The target was acylphosphatase from Gluconobacter.

Target sequence: MVREIRLEGHFDPERLRAFAMARARLLAIEITEMSVSQTRFTARIEGEDVLLGMFEMACLLGPSGCLVTHVETCA

Starting nanobody, numbered sequentially along the chain: QWQLVESGGGLVQAGGSLRLSCTASGFTSDRLVWGWYRQTAGNEREWVAFIASVGIADYADSVKGRFTISRDNAKNTVYLQMNSLKPEDTAVYYCAALVYGTGLVSWGQGTPVTVSS

Backbone model:
Amino acid sequence: MVREIRLEGHFDPERLRAFAMARARLLAIEITEMSVSQTRFTARIEGEDVLLGMFEMACLLGPSGCLVTHVETCA
Amino acid sequence: QWQLVESGGGLVQAGGSLRLSCTASGFTSDRLVWGWYRQTAGNEREWVAFIASVGIADYADSVKGRFTISRDNAKNTVYLQMNSLKPEDTAVYYCAALVYGTGLVSWGQGTPVTVSS
Repeated sequence: MVREIRLEGHFDPERLRAFAMARARLLAIEITEMSVSQTRFTARIEGEDVLLGMFEMACLLGPSGCLVTHVETCA
Repeated sequence: QWQLVESGGGLVQAGGSLRLSCTASGFTSDRLVWGWYRQTAGNEREWVAFIASVGIADYADSVKGRFTISRDNAKNTVYLQMNSLKPEDTAVYYCAALVYGTGLVSWGQGTPVTVSS
């Protein structure tokens, strides 16, 4: 399964990137592309469908210092 | 349009317990992931726990061993059982639900929890 996630918000880019990479490792999914700024997060992810869902929720909730304000619809 | 409604917040002494509920109305899916996050008075936001439709759950390190997330598919409801509460758990607790792979998300209104020392 390959999916793309796109979030807008108020981010600490270093913290969010580290969080996303740690979550992907724990969930046994792969991030094939990732871009993080203070206002946007995008990632292309590959793995088992439900585990990709868990990753999407983890990023939606995010680490301390990061706030998601909008989820961009990809379908 | 679906909505999330939280309940169960309140005032509790340190060491005590509370159970929060989050019920979705107007929609159900086996592709849901539910989550709880909290926001303290200092506006710091942190995730607390999340659970997928198949029962896989995960927890923030700060609550691991004390909080349990669970779900009741028949009631389209998710619970957060909070045990051994500490004053630092004081926050407004929000639930969220995501239909994964679609970007469709709903946010709760928040339920305040105060843990007194």

Every structure and binding outcome described here came from computational prediction, with nothing measured.

The first mutant, I51T/V54Y, came out behind the starting design in the prediction. Both mutations lay in the binder's CDR2 loop. Position 51 still only grazed the target's M54, and the tyrosine rested on the target's V50 as valine had. These similar contacts did not explain the setback, and the start remained the best design so far.

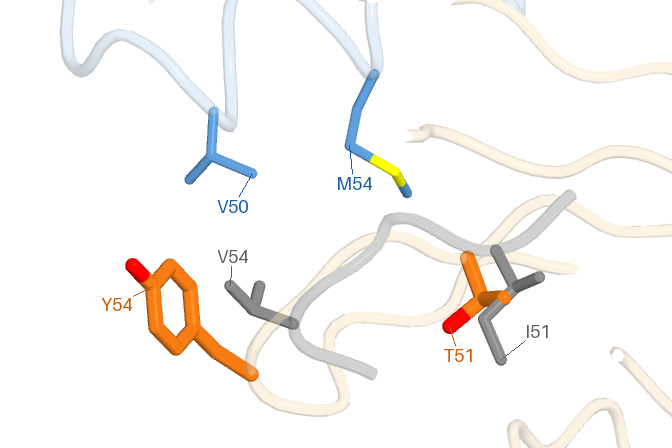
I51T/V54Y near target residues V50 and M54, with old side chains in gray, new ones in orange and target residues in blue. These views use one predicted model apiece and draw its polar contacts as dashes; the text goes by what most predictions agree on, which may be fewer bonds.

W34L/Y100E was predicted to bind more weakly than the start. In CDR1, W34 had only brushed the target's M57, while Y100 in CDR3 had lain across the target's D49, V50 and G53. The mutant could not be placed reliably. A glutamate beside the acidic D49 might have been repelled, but W34L could also have contributed.

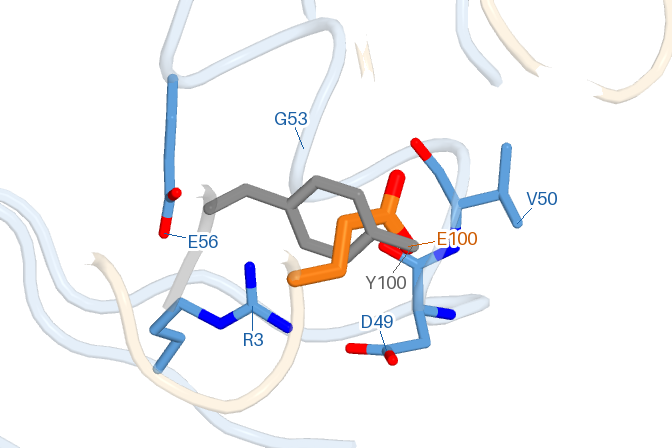
Y100E beside the target's R3, D49, V50, G53 and E56.

With D58Q/A96Y, the prediction came out about level, and the start was kept. CDR2 position 58 traded a salt bridge to the target's R23 for packing against its L27 and M54. In CDR3, where alanine had hardly reached the target, Y96 pressed on the target's M57 and hydrogen-bonded to its backbone. Elsewhere, binder R45 and L98 gained contacts with target C66 and L60, respectively, while binder W47 left target F19. Gains and losses may have cancelled.

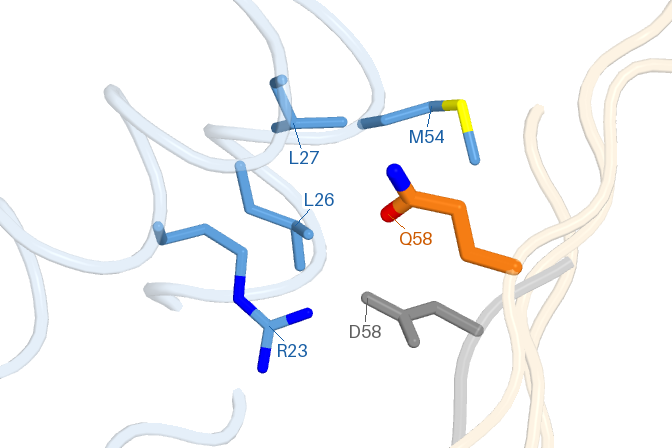
D58Q among the target's R23, L26, L27 and M54.

Y100L fell behind the start in the prediction. Leucine still met the target's V50 and G53 but no longer reached its D49, and the neighbouring binder residue G101 lost its backbone hydrogen bond to target E56. The shorter side chain seemed to support this part of CDR3 less well.

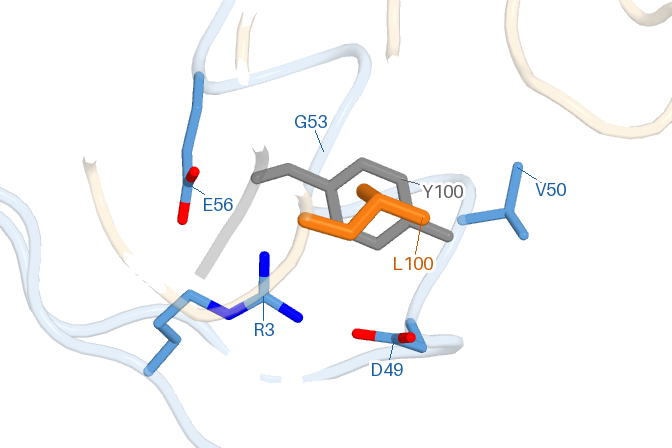
Y100L with target residues R3, D49, V50, G53 and E56.

On its own, V54Y was predicted to bind far more weakly than the start. Valine had sat against the target's V50, and with tyrosine no dependable complex emerged. The site may prefer a compact side chain, though the contacts did not explain why the penalty had been milder alongside I51T.

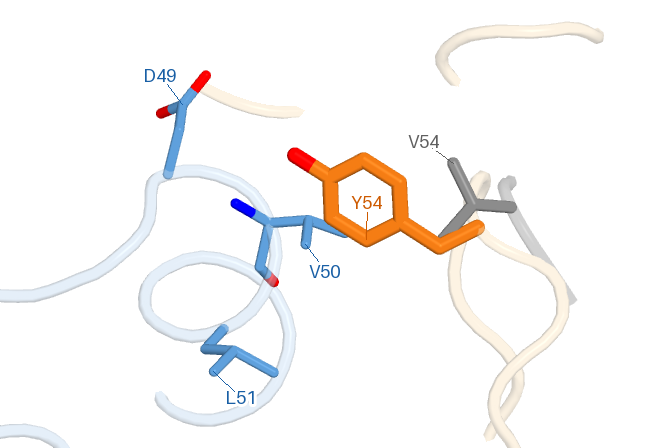
V54Y laid onto the earlier design's pose, near the target's D49, V50 and L51.

F50Y/A52F, both in CDR2, came out far behind in the prediction. F50 had covered a hydrophobic stretch of target helix formed by M54, M57, A58 and L61, with A52 tucked against that same M54. The mutant's placement was uncertain. Either a hydroxyl in this oily patch or a ring in alanine's small space could have spoiled the fit.

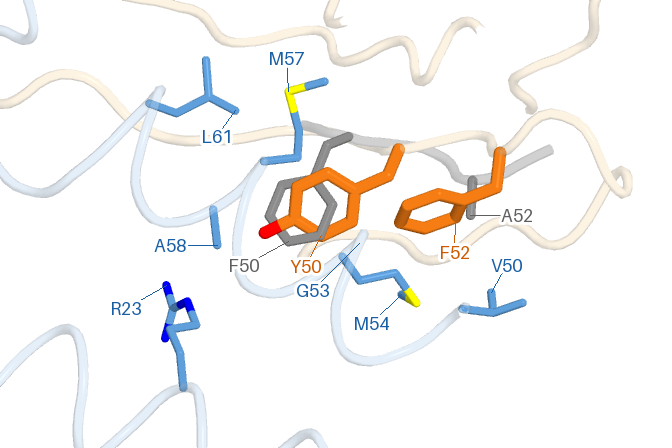
F50Y/A52F facing the target's R23, V50, G53, M54, M57, A58 and L61.

Predicted binding was also much weaker for R31S. This CDR1 arginine had formed a salt bridge with the target's D49, despite lying near the target's positively charged R3. Serine offered neither the charge nor the reach for that bridge, which may be why the mutant found no convincing position.

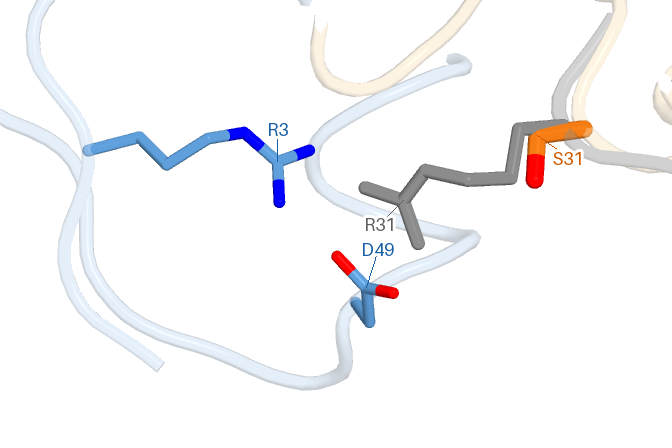
R31S overlaid on the earlier design's pose, with the target's R3 and D49.

A96F came out behind the start in the prediction. Alanine had only skimmed the target's M57 and L61. Phenylalanine packed against both and against target L60, but the binder's framework residue W107 lost its own contact with L60. The ring may have displaced useful packing, although bulk here was not always costly, since tyrosine had come out level alongside D58Q.

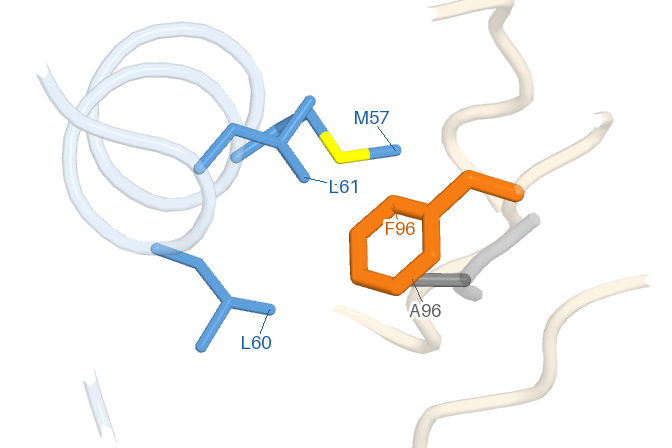
A96F next to the target's M57, L60 and L61.

The prediction put F50W/G101Y far behind the start, without a trustworthy binding mode. F50 had fitted against the target helix around M57, and the backbone of G101 in CDR3 had bonded to target E56. Both replacements were larger, so crowding was plausible at either site.

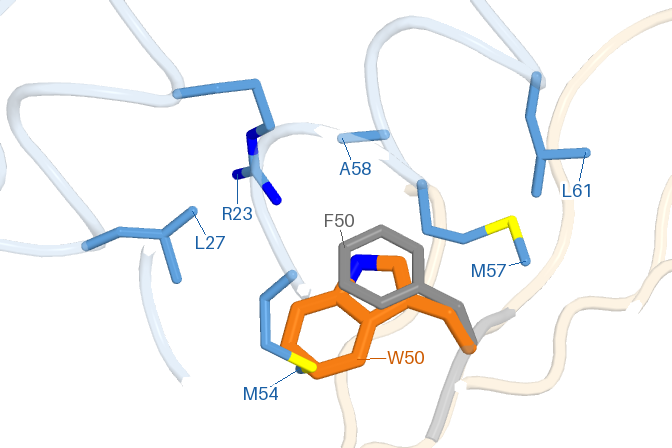
F50W laid onto the earlier design's pose, among the target's R23, L27, M54, M57, A58 and L61.

G101K was predicted to bind much more weakly than the start. Lysine could in principle pair with the target's E56, but no reliable arrangement appeared. Glycine allows backbone shapes that other residues resist, and the original hydrogen bond to E56 may have depended on one.

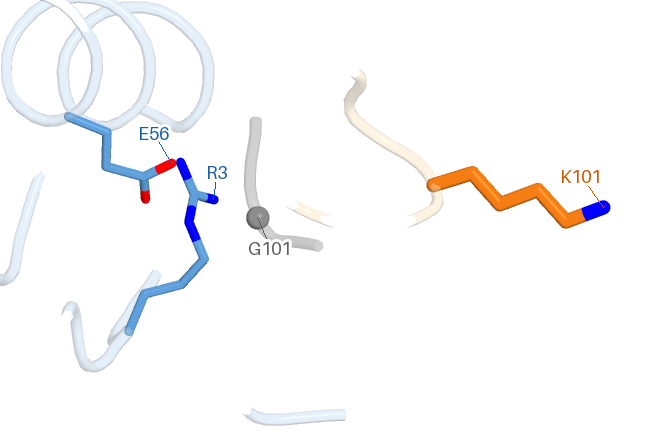
G101K superimposed on the earlier design's pose, near the target's R3 and E56.

R31W landed far behind in the prediction. Tryptophan could not reproduce arginine's salt bridge to target D49, and the complex was left unresolved. With both a small and a large neutral residue faring badly, side-chain size alone seemed an unlikely explanation.

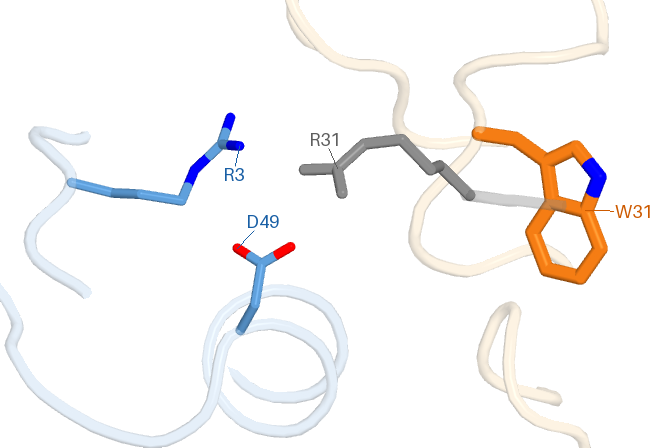
R31W beside the target's R3 and D49.

For I56W, predicted binding was far weaker than for the start. The CDR2 isoleucine had leaned on the target's M54, as had binder residues F50 and A52. The mutant had no clear placement, perhaps because a broad indole ring could not share that space.

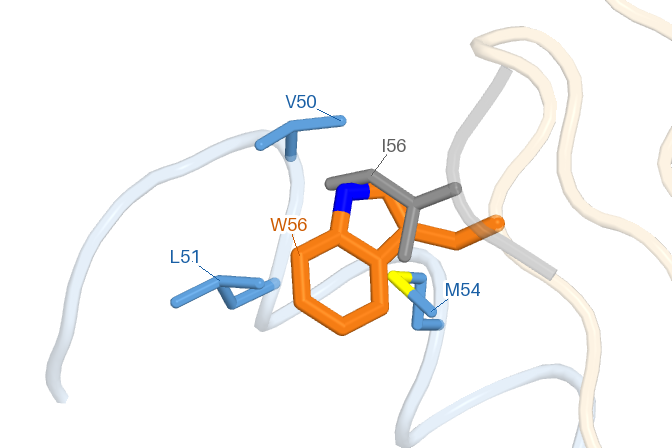
I56W near target residues V50, L51 and M54.

G35L/A52V trailed the start by a wide margin in the prediction. G35 in CDR1 had lain just within reach of target M57, and A52 had touched target M54. Enlarging either could have held the binder away from the helix, but there was no credible complex in which to check.

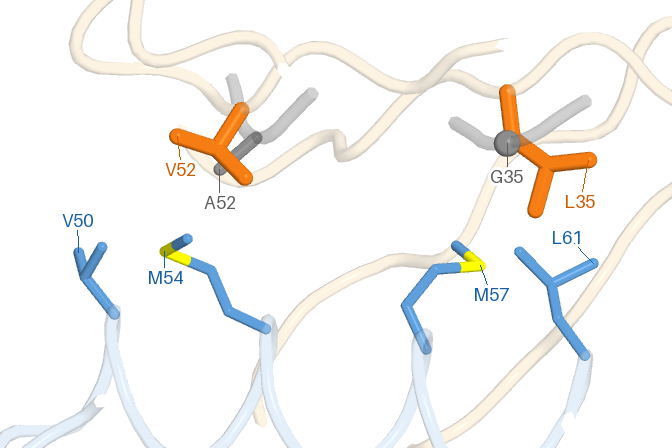
G35L/A52V with the target's V50, M54, M57 and L61.

V33D/I56L was predicted to bind far more weakly, and its position on the target was uncertain. V33 in CDR1 had nestled against the target's G53, M54 and M57, none of which could balance an aspartate's charge. Burying that charge may have been costly, though I56L also reshaped a side chain that had met target M54.

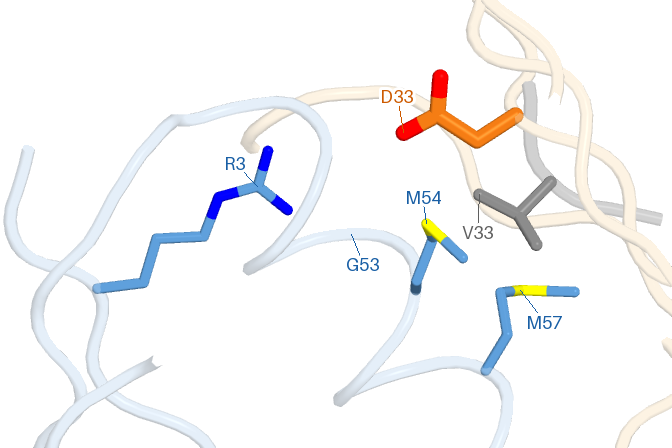
V33D facing the target's R3, G53, M54 and M57.

R31K/I56L also came out far behind the start in the prediction. Lysine preserved the charge that had paired with target D49, and leucine the hydrophobic character that had suited target M54, yet no dependable complex formed. Exact shape may have mattered at either position, since neither mutation was tried alone.

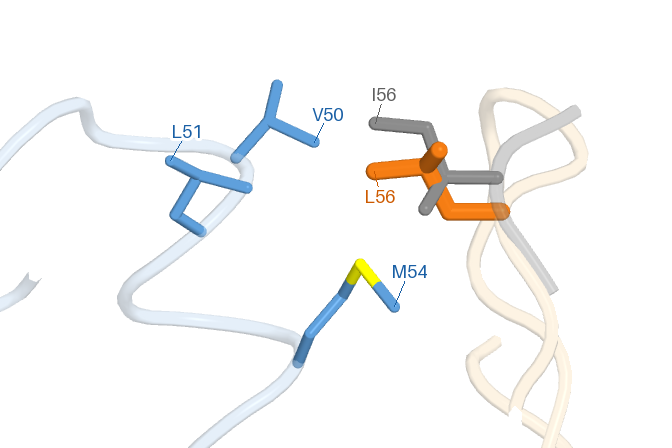
I56L beside the target's V50, L51 and M54.

W34M was predicted to bind more tightly than the start and became the best design so far. Methionine, like tryptophan, only brushed the target's M57, so the benefit was probably indirect. The binder's framework residue R45 gained a hydrogen bond to the backbone of target C66, while binder V33 and A52 lost their packing on target G53 and M54, respectively. A more flexible residue in CDR1 may have let the nanobody settle differently.

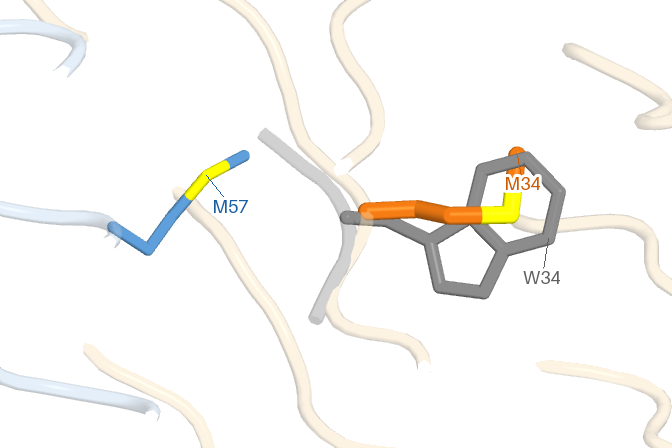
W34M near the target's M57.

Added to the W34M design, Y100R came out far behind it in the prediction. Arginine kept tyrosine's contacts with the target's V50 and G53 and replaced the packing on its D49 with a salt bridge. Those favorable-looking contacts did not account for the drop, and only W34M was carried forward.

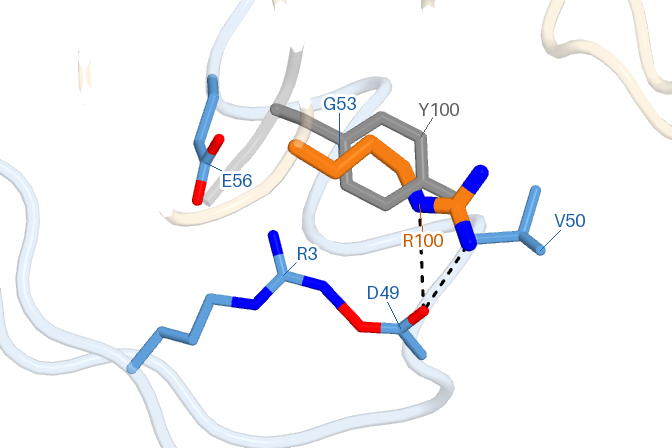
Y100R among the target's R3, D49, V50, G53 and E56.

R31W, now in the W34M background, was predicted to bind much more weakly than the best design so far. It again removed the arginine that bridged to target D49, and again left the placement in doubt. W34M had apparently not made that arginine dispensable.

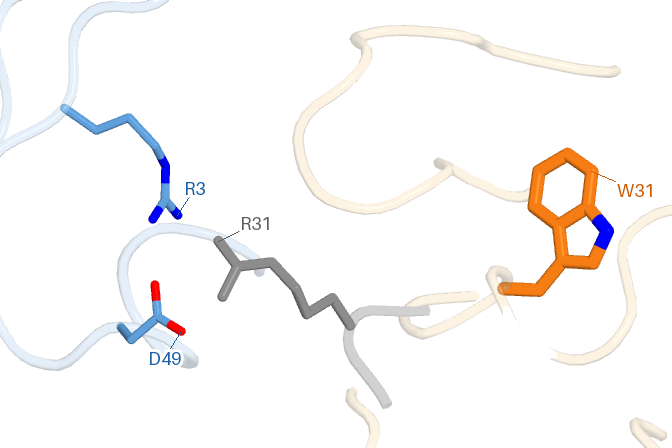
R31W laid onto the earlier design's pose, beside the target's R3 and D49.

V33N/Y100R came out ahead of the W34M design in the prediction, and both mutations were kept. N33 retained valine's contact with target M57 and added a hydrogen bond to the backbone of target G53. R100 lay along the target's D49, V50 and G53, as tyrosine had, and also formed a salt bridge with D49. Binder R31 lost both its own bridge to D49 and its closeness to the like-charged target R3, while binder A52 and V54 picked up packing on target M54 and V50, respectively. Because Y100R had fared so poorly without it, V33N made the difference in this background, perhaps by seating the binder so that R100 could take over from R31. V33N was never tried without Y100R.

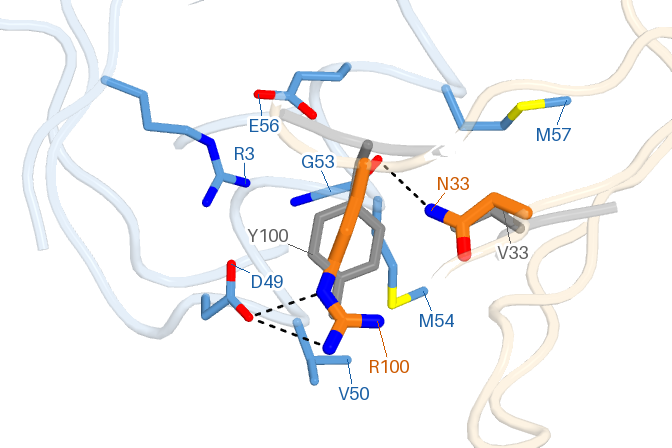
V33N/Y100R with the target's R3, D49, V50, G53, M54, E56 and M57.

The best design overall carried V33N/W34M/Y100R. It was predicted to bind far more tightly than the start, with a confidently modelled interface.

Final sequence: QWQLVESGGGLVQAGGSLRLSCTASGFTSDRLNMGWYRQTAGNEREWVAFIASVGIADYADSVKGRFTISRDNAKNTVYLQMNSLKPEDTAVYYCAALVRGTGLVSWGQGTPVTVSS

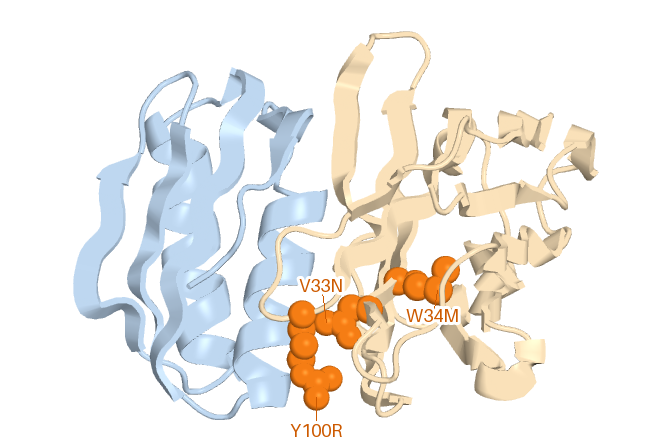
The whole final complex, with the target in pale blue, the binder in pale orange and the side chains of V33N/W34M/Y100R as orange spheres.

Against this target, the predictions favored hydrophobic cover for the helix bearing M54, M57, L60 and L61. The binder supplied it through aromatic F50, Y37, W47 and W107 and aliphatic A52, I56, L98 and V105, with compact V54 on target V50. Polar contacts surrounded this core: binder D58 paired with target R23, the backbone of binder G101 bonded to target E56, and binder R45 reached the target backbone at L61 and C66.

The predictions also favored an arginine facing target D49, supplied by binder position 31 or, better, by position 100 when N33 was there to bond to the helix backbone. Methionine was preferred to tryptophan at binder position 34, despite little direct contact. The changes to avoid were large rings at binder positions 54 and 56, lysine at 101, leucine at 100, phenylalanine at 96, and removing R31 while it held the bridge to D49. Added bulk at 35, 50 or 52 and acidic residues at 33 or 100 also looked unfavorable, though these appeared only in double mutants.